Recognition of a Maritalea transcriptional regulator by a minibinder

A histidine stands among arginines and methionines on a helix of the target, a putative HTH-type transcriptional regulator from Maritalea. Beside it runs a strand whose backbone can pair with that of a 63-residue minibinder. All structures and binding effects described here are computed predictions, with no laboratory measurement behind them.

Target sequence: MNNSLKIDQIDGKILELLQKNSRISNQEIANQVGSSVSSVWRRINALEEAGVIQGYGLTVSPEKMGYQETILLQVSLQRHSDDYIEQFIHLVESIPEILECYATTGEYDYVLKVLATDMRAFHRFVRNSLMRQPFISKTYSQVVMEKIKFQKAVPAIVNKG

Starting binder: MIEIDGFDEEAIDLLSELYEENPGQVESLRLNLQSPDGRPYLEIRLADGDVIRFYYNPEDDDE

Modelled complex:
Amino acid sequence: MNNSLKIDQIDGKILELLQKNSRISNQEIANQVGSSVSSVWRRINALEEAGVIQGYGLTVSPEKMGYQETILLQVSLQRHSDDYIEQFIHLVESIPEILECYATTGEYDYVLKVLATDMRAFHRFVRNSLMRQPFISKTYSQVVMEKIKFQKAVPAIVNKG
Amino acid sequence: MIEIDGFDEEAIDLLSELYEENPGQVESLRLNLQSPDGRPYLEIRLADGDVIRFYYNPEDDDE
């Protein structure tokens, strides 16, 4: 019921087109899906109202912005106390170069995606922002050598006959 | 294993040069703040088996 929003085949195609080029016109979408402009407009509005479309934005190249390094950083806390968890979340939220943070199963408690202008900047980040934290127990840093796949589009899950 | 007292700018330059020279030579980079001996350290394990540890020194961060 509350998780039963169904994206039909036309909705799926609209979402595919918008995720490739959010500047695409409703007329061009209508042409490609074989529907009217008014139908496309209503479907997009419904997708927005339902929260399927959460917003519109642009993507930029971190490298062309000057971030030459991406580090996948795993972190374990000293303890799994509410206080230490809250301190860690506060630290993460205060650092714009931390793009993503996930609580995970396994040996470490969190996985972070961190941007740095260069490795010197990253090592300074380790010294200044990690080494002095009473709530961190250990970290493991994996420097990304190559981005093989970087896909932002979410493929549609469509019920079919 | 090589043990270095401190993680100052010279140590950061050395470590960073390892990556600039050949990122693949660094097998792992681990921070340990819960050492039984009580001294935090950053450990670099190289692909050839060599290990370098940089121990935290309060004088590096003198405020």

The histidine is H123, and the binder surrounds it with loop residue F7 and with I12, L15, S16 and Y19 of its first helix. Binder E9 and D13 meet the neighbouring arginines. Along the binder's second strand and the following loop, L29, L31 and L33 pair backbone to backbone with target S141, T139 and S137. Every change is made in the binder, and residues numbered above 63 belong to the target. The starting binder is the first running best.

Per the model, D13L+L29F+R30P probably impairs recognition of the target. F29 reaches target M119, H123 and V143, but L13 gives up the salt bridge to R120, and P30 loses a hydrogen bond to Y108. The missing charge or a proline within the strand may outweigh the added aromatic contact. The mutant is set aside.

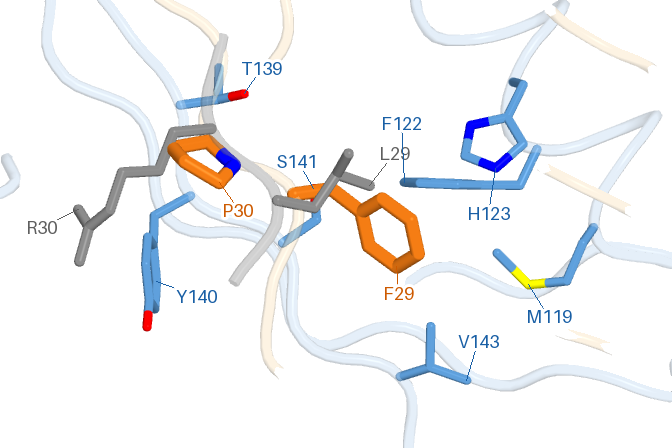
L29F and R30P near target M119, H123, Y140 and V143, with old side chains gray, new ones orange and target residues blue. These views use one predicted model apiece and draw its polar contacts as dashes; the text counts only contacts that most of the models share.

In the event of R30I, predicted affinity for the target will probably increase. Arginine at this strand position bonds to target Y108 and rests against Y140; isoleucine drops the bond and lies against both K138 and Y140. A beta-branched, nonpolar side chain plausibly suits both the strand and this surface. The mutant becomes the running best.

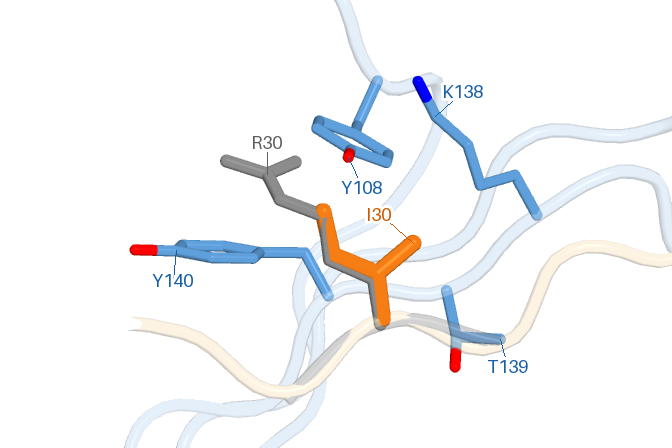
R30I beside target Y108, K138 and Y140.

The G24Y+Q34N+L42V variant is predicted to bind about as well as the running best. Y24 on the first helix gains target M145, V42 on the third strand gains M131, and loop residue N34 hydrogen-bonds to Q78 and S137. Losses may offset this: position 34 no longer pairs with the S137 backbone, and binder E17 parts from R120. The changes are not kept.

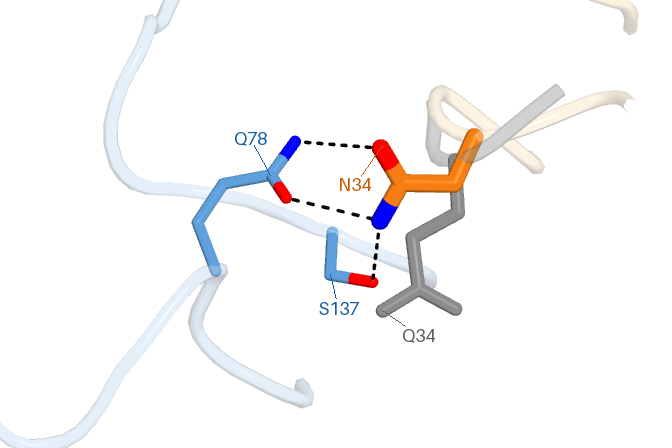
Q34N beside target Q78 and S137.

According to the model, D8N+L42A+E63Q probably weakens recognition, and it is dropped. Loop positions 8 and 63 have little or no target contact in either form. L42 grazes target V126 and M131, whereas alanine grazes only M131. Shortening it may loosen the surrounding packing, as binder F7, P23 and L29 all lose contacts.

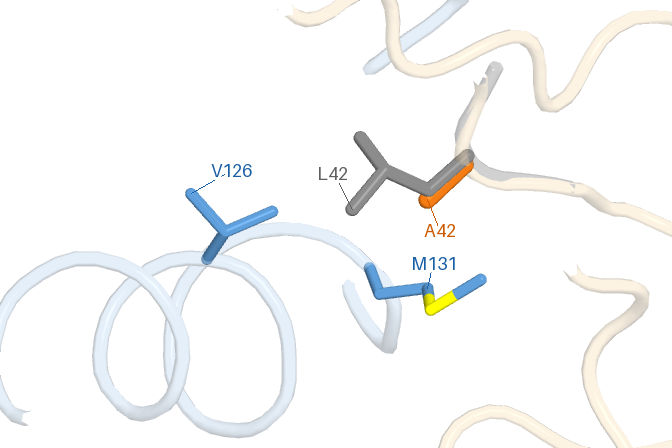
L42A beside target V126 and M131.

With L29G+L31I+L33H, affinity is expected to decrease. Backbone pairing survives at each position, I31 adds target V126, and H33 adds a hydrogen bond to the I136 backbone. G29, however, loses leucine's packing against S141, and its flexibility may unsettle the strand. The running best is unchanged.

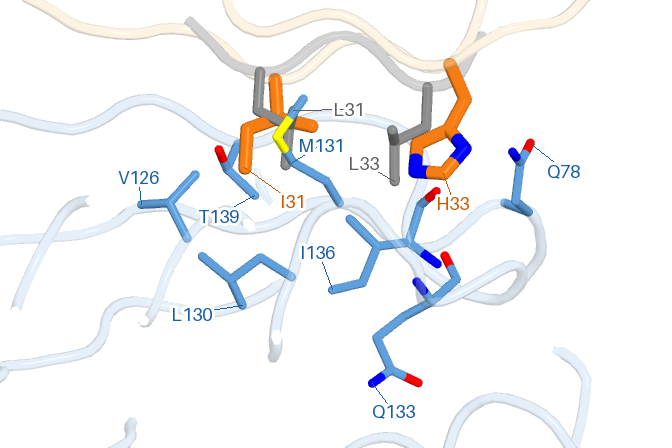
L31I and L33H near target V126, L130, M131 and I136.

The Y19F+S28W+A47P variant probably binds worse in the model and is discarded. F19 keeps target M119 and V143 but leaves H123. W28, for all its bulk, only brushes Y140 as serine does, and loop position 47 stays off the target. Binder E17, P23 and I30 also lose contacts, so the cost may be indirect.

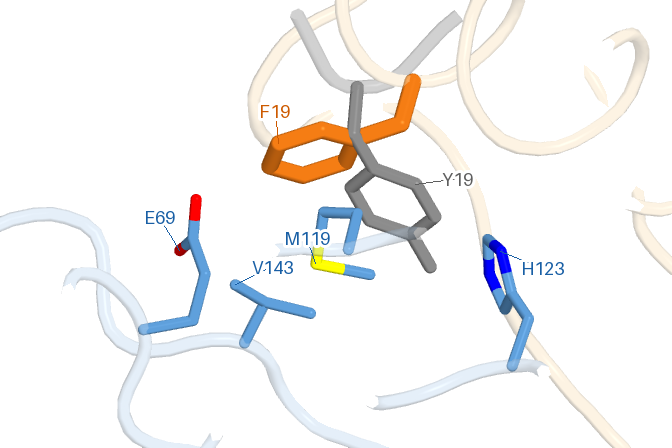
Y19F near target M119, H123 and V143.

Per the model, S16M probably impairs recognition. Both side chains lie against target M119 and R120, but only serine hydrogen-bonds to the R120 backbone. Binder E17 and E20 also lose their salt bridges to R120, and F7 its backbone bond to R127. This close approach of two helices seems to suit a small polar residue, and serine stays.

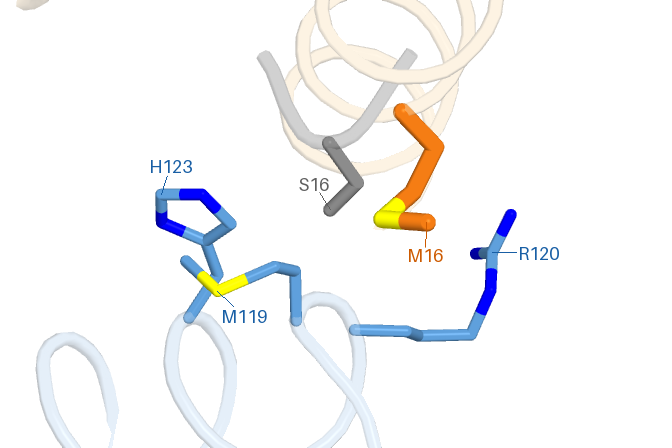
S16M beside target M119, R120 and H123.

In the event of L15A+Y19F+L33P, computed affinity will probably stay put. A15 still touches target H123, and F19 keeps the tyrosine's partners. P33 stays against I136 and S137 but leaves M131 and, having no amide hydrogen, forfeits the backbone bond to S137. A regained bond from binder S16 to H123 may help compensate. The running best still carries R30I alone.

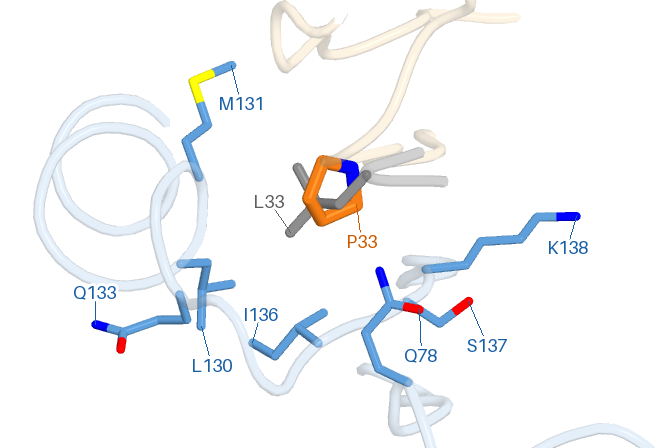
L33P near target M131, I136 and S137.

The P23R+L31A variant is predicted to bind better. On the first helix, R23 trades proline's contact with target M145 for a salt bridge to E69. A31 sheds leucine's packing against L130, M131 and T139, but keeps its pairing with T139 and adds a further backbone hydrogen bond there. These polar gains plausibly outweigh the lost packing, and both changes are carried forward.

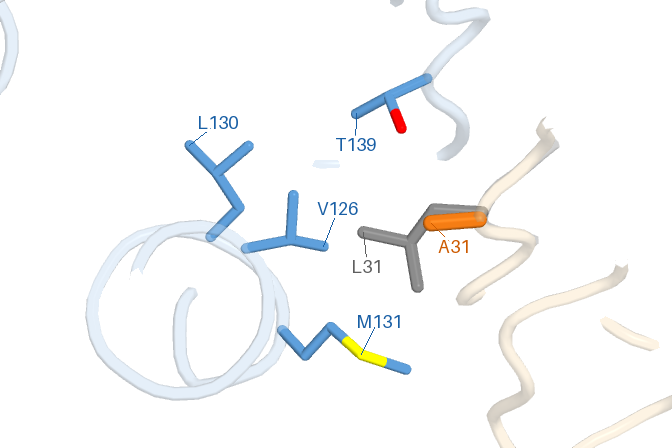
L31A near target V126, L130, M131 and T139.

By the model's account, D8N+N32D+L42F probably enhances recognition. Where L42 reaches only target V126, F42 spans H123, V126 and M131, perhaps using room left by the smaller A31. Positions 8 and 32 remain marginal, though D32 puts a negative charge near K138. The ring is the likeliest contributor but is not tested alone. All three changes join the running best.

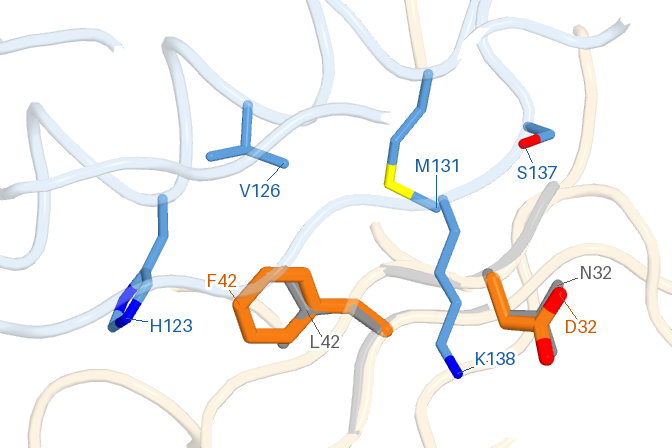
L42F and N32D with target H123, V126, M131, S137 and K138.

Given L15A+Y19F+S35P, affinity is expected to increase, and the mutant becomes the running best. A15 retains target H123, F19 retains M119 and V143, and loop position 35 makes no lasting contact. Binder L29 shifts onto F122 and D32 onto K138. Since L15A and Y19F earlier came with no net gain, loop stiffening by P35 or the altered background may matter; the contacts do not settle it.

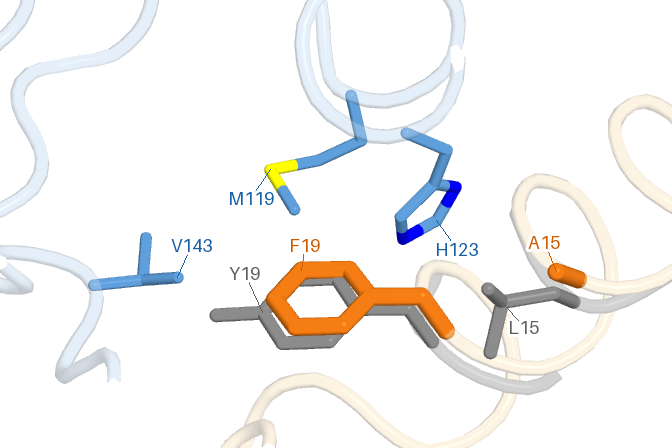
L15A and Y19F beside target M119, H123 and V143.

The R23D variant is predicted to bind far worse. Arginine's salt bridge with target E69 disappears, and aspartate finds no stable partner. With binder E20 already close to E69 in the running best, another acid is likely to be repelled. This lone change argues for positive charge here, and R23 stays.

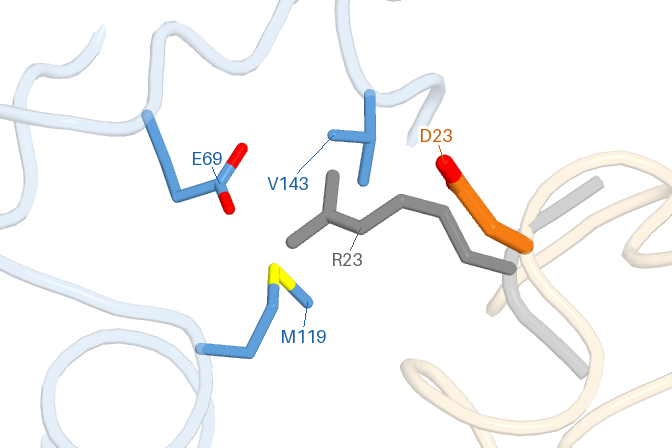
R23D with target E69, M119 and V143.

Per the model, A15I+L33Y+Q34E probably impairs recognition. I15 touches target H123 just as alanine does. Y33 spreads onto L130, I136, K138 and T139, but E34 loses the hydrogen bond to Q78, and binder A31 loses M131 and its extra bond to T139. The larger ring may disturb its neighbours, and the mutant is set aside.

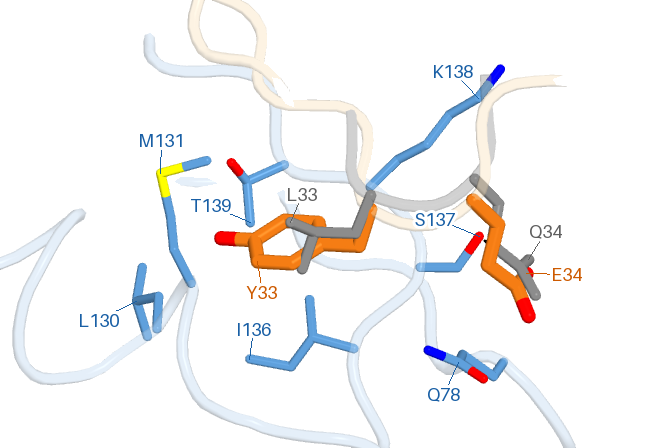
L33Y and Q34E near target Q78, L130, M131 and S137.

In the event of A31I+L33I+Y56H, modelled affinity will probably decrease. I31 adds target V126 and L130 but loses the extra bond to T139, and I33 adds I136. In a binder loop, H56 keeps M131 but lacks tyrosine's contact with R127. Crowding near binder F42 or the smaller ring at 56 could be responsible. None of these changes is kept.

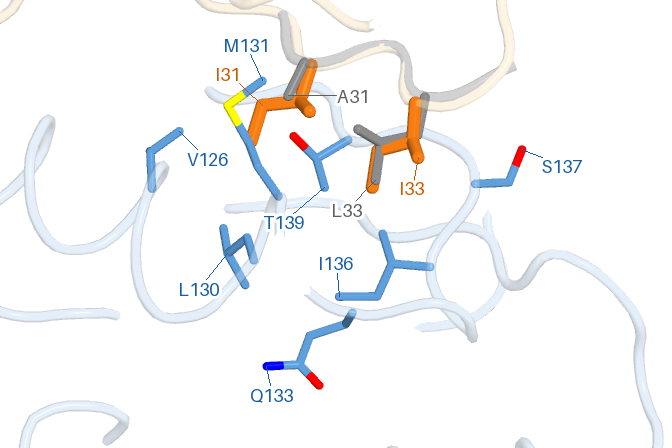
A31I and L33I near target V126, L130, I136 and T139.

The A15P+A31Y+D61A variant is computed to bind far worse and is discarded. P15 nearly loses target H123 and probably distorts the first helix. Y31 swaps M131 for V126 and gives up the extra T139 bond, while A61 on the second helix loses the salt bridge to R132. Any of these could contribute.

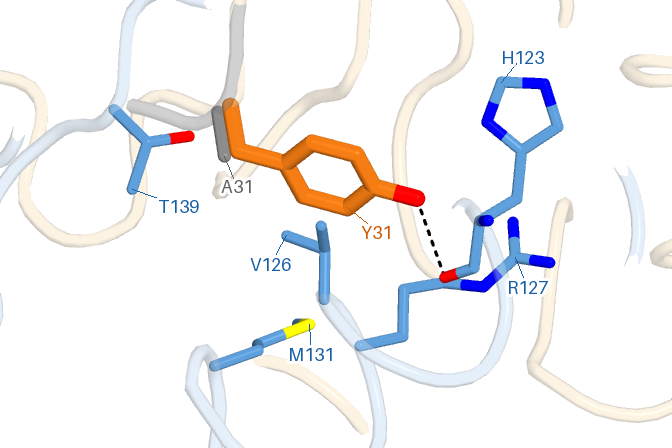
A31Y near target V126, M131 and T139.

In the model, R23K+L33S probably weakens recognition. K23 preserves the salt bridge to target E69. S33 keeps the backbone pairing with S137 but loses leucine's packing against M131 and S137, and binder F42 also leaves M131. Lost nonpolar cover is a plausible cause, although lysine may be an imperfect substitute for arginine. The running best stands.

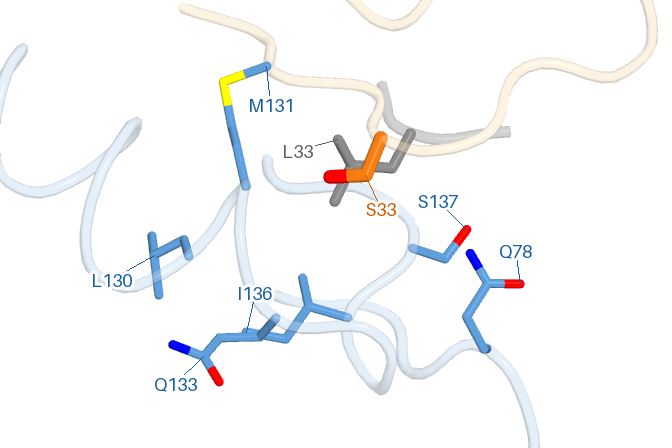
L33S near target M131, I136 and S137.

The best design overall carries D8N+L15A+Y19F+P23R+R30I+L31A+N32D+S35P+L42F and is predicted to bind far better than the start, with a confidently modelled interface.

Final binder: MIEIDGFNEEAIDLASELFEENRGQVESLIADLQPPDGRPYFEIRLADGDVIRFYYNPEDDDE

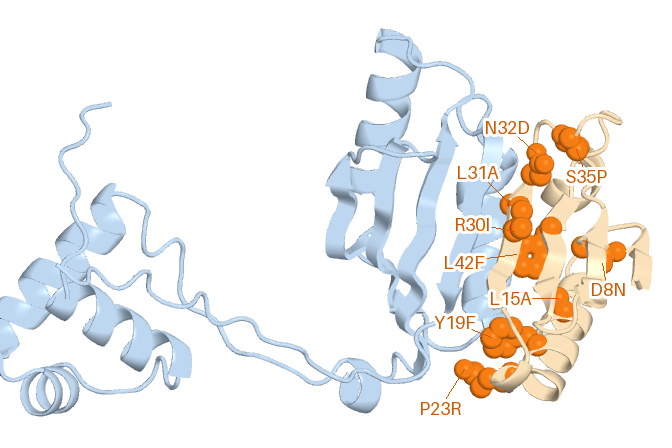
The whole final complex, with the target pale blue, the binder pale orange and side chains that differ from the start as orange spheres.

The predictions favor a binder that pairs its backbone with target S137, T139 and S141 and covers the adjacent helix with nonpolar side chains. Isoleucine at binder position 30 suits target Y140. A small A31 with an aromatic F42, supported by F7, L33 and Y56, suits the surface around M131, though that evidence comes from combined changes. On the binder's first helix, a small polar S16 fits beside R120 and H123, and an aromatic residue at 19 covers M119 and V143. The favored charges are complementary: arginine at 23 for target E69, and acids at 9, 13 and 61 for R120, R124, R127 and R132.

The predictions disfavor aspartate at 23 and methionine at 16 most clearly, since each is tested alone. Less certainly, they disfavor proline at 15 or 30, glycine at 29, bulk at 31 and serine at 33. Additional contacts often fail to improve predicted binding when hydrogen bonds or salt bridges are lost alongside them.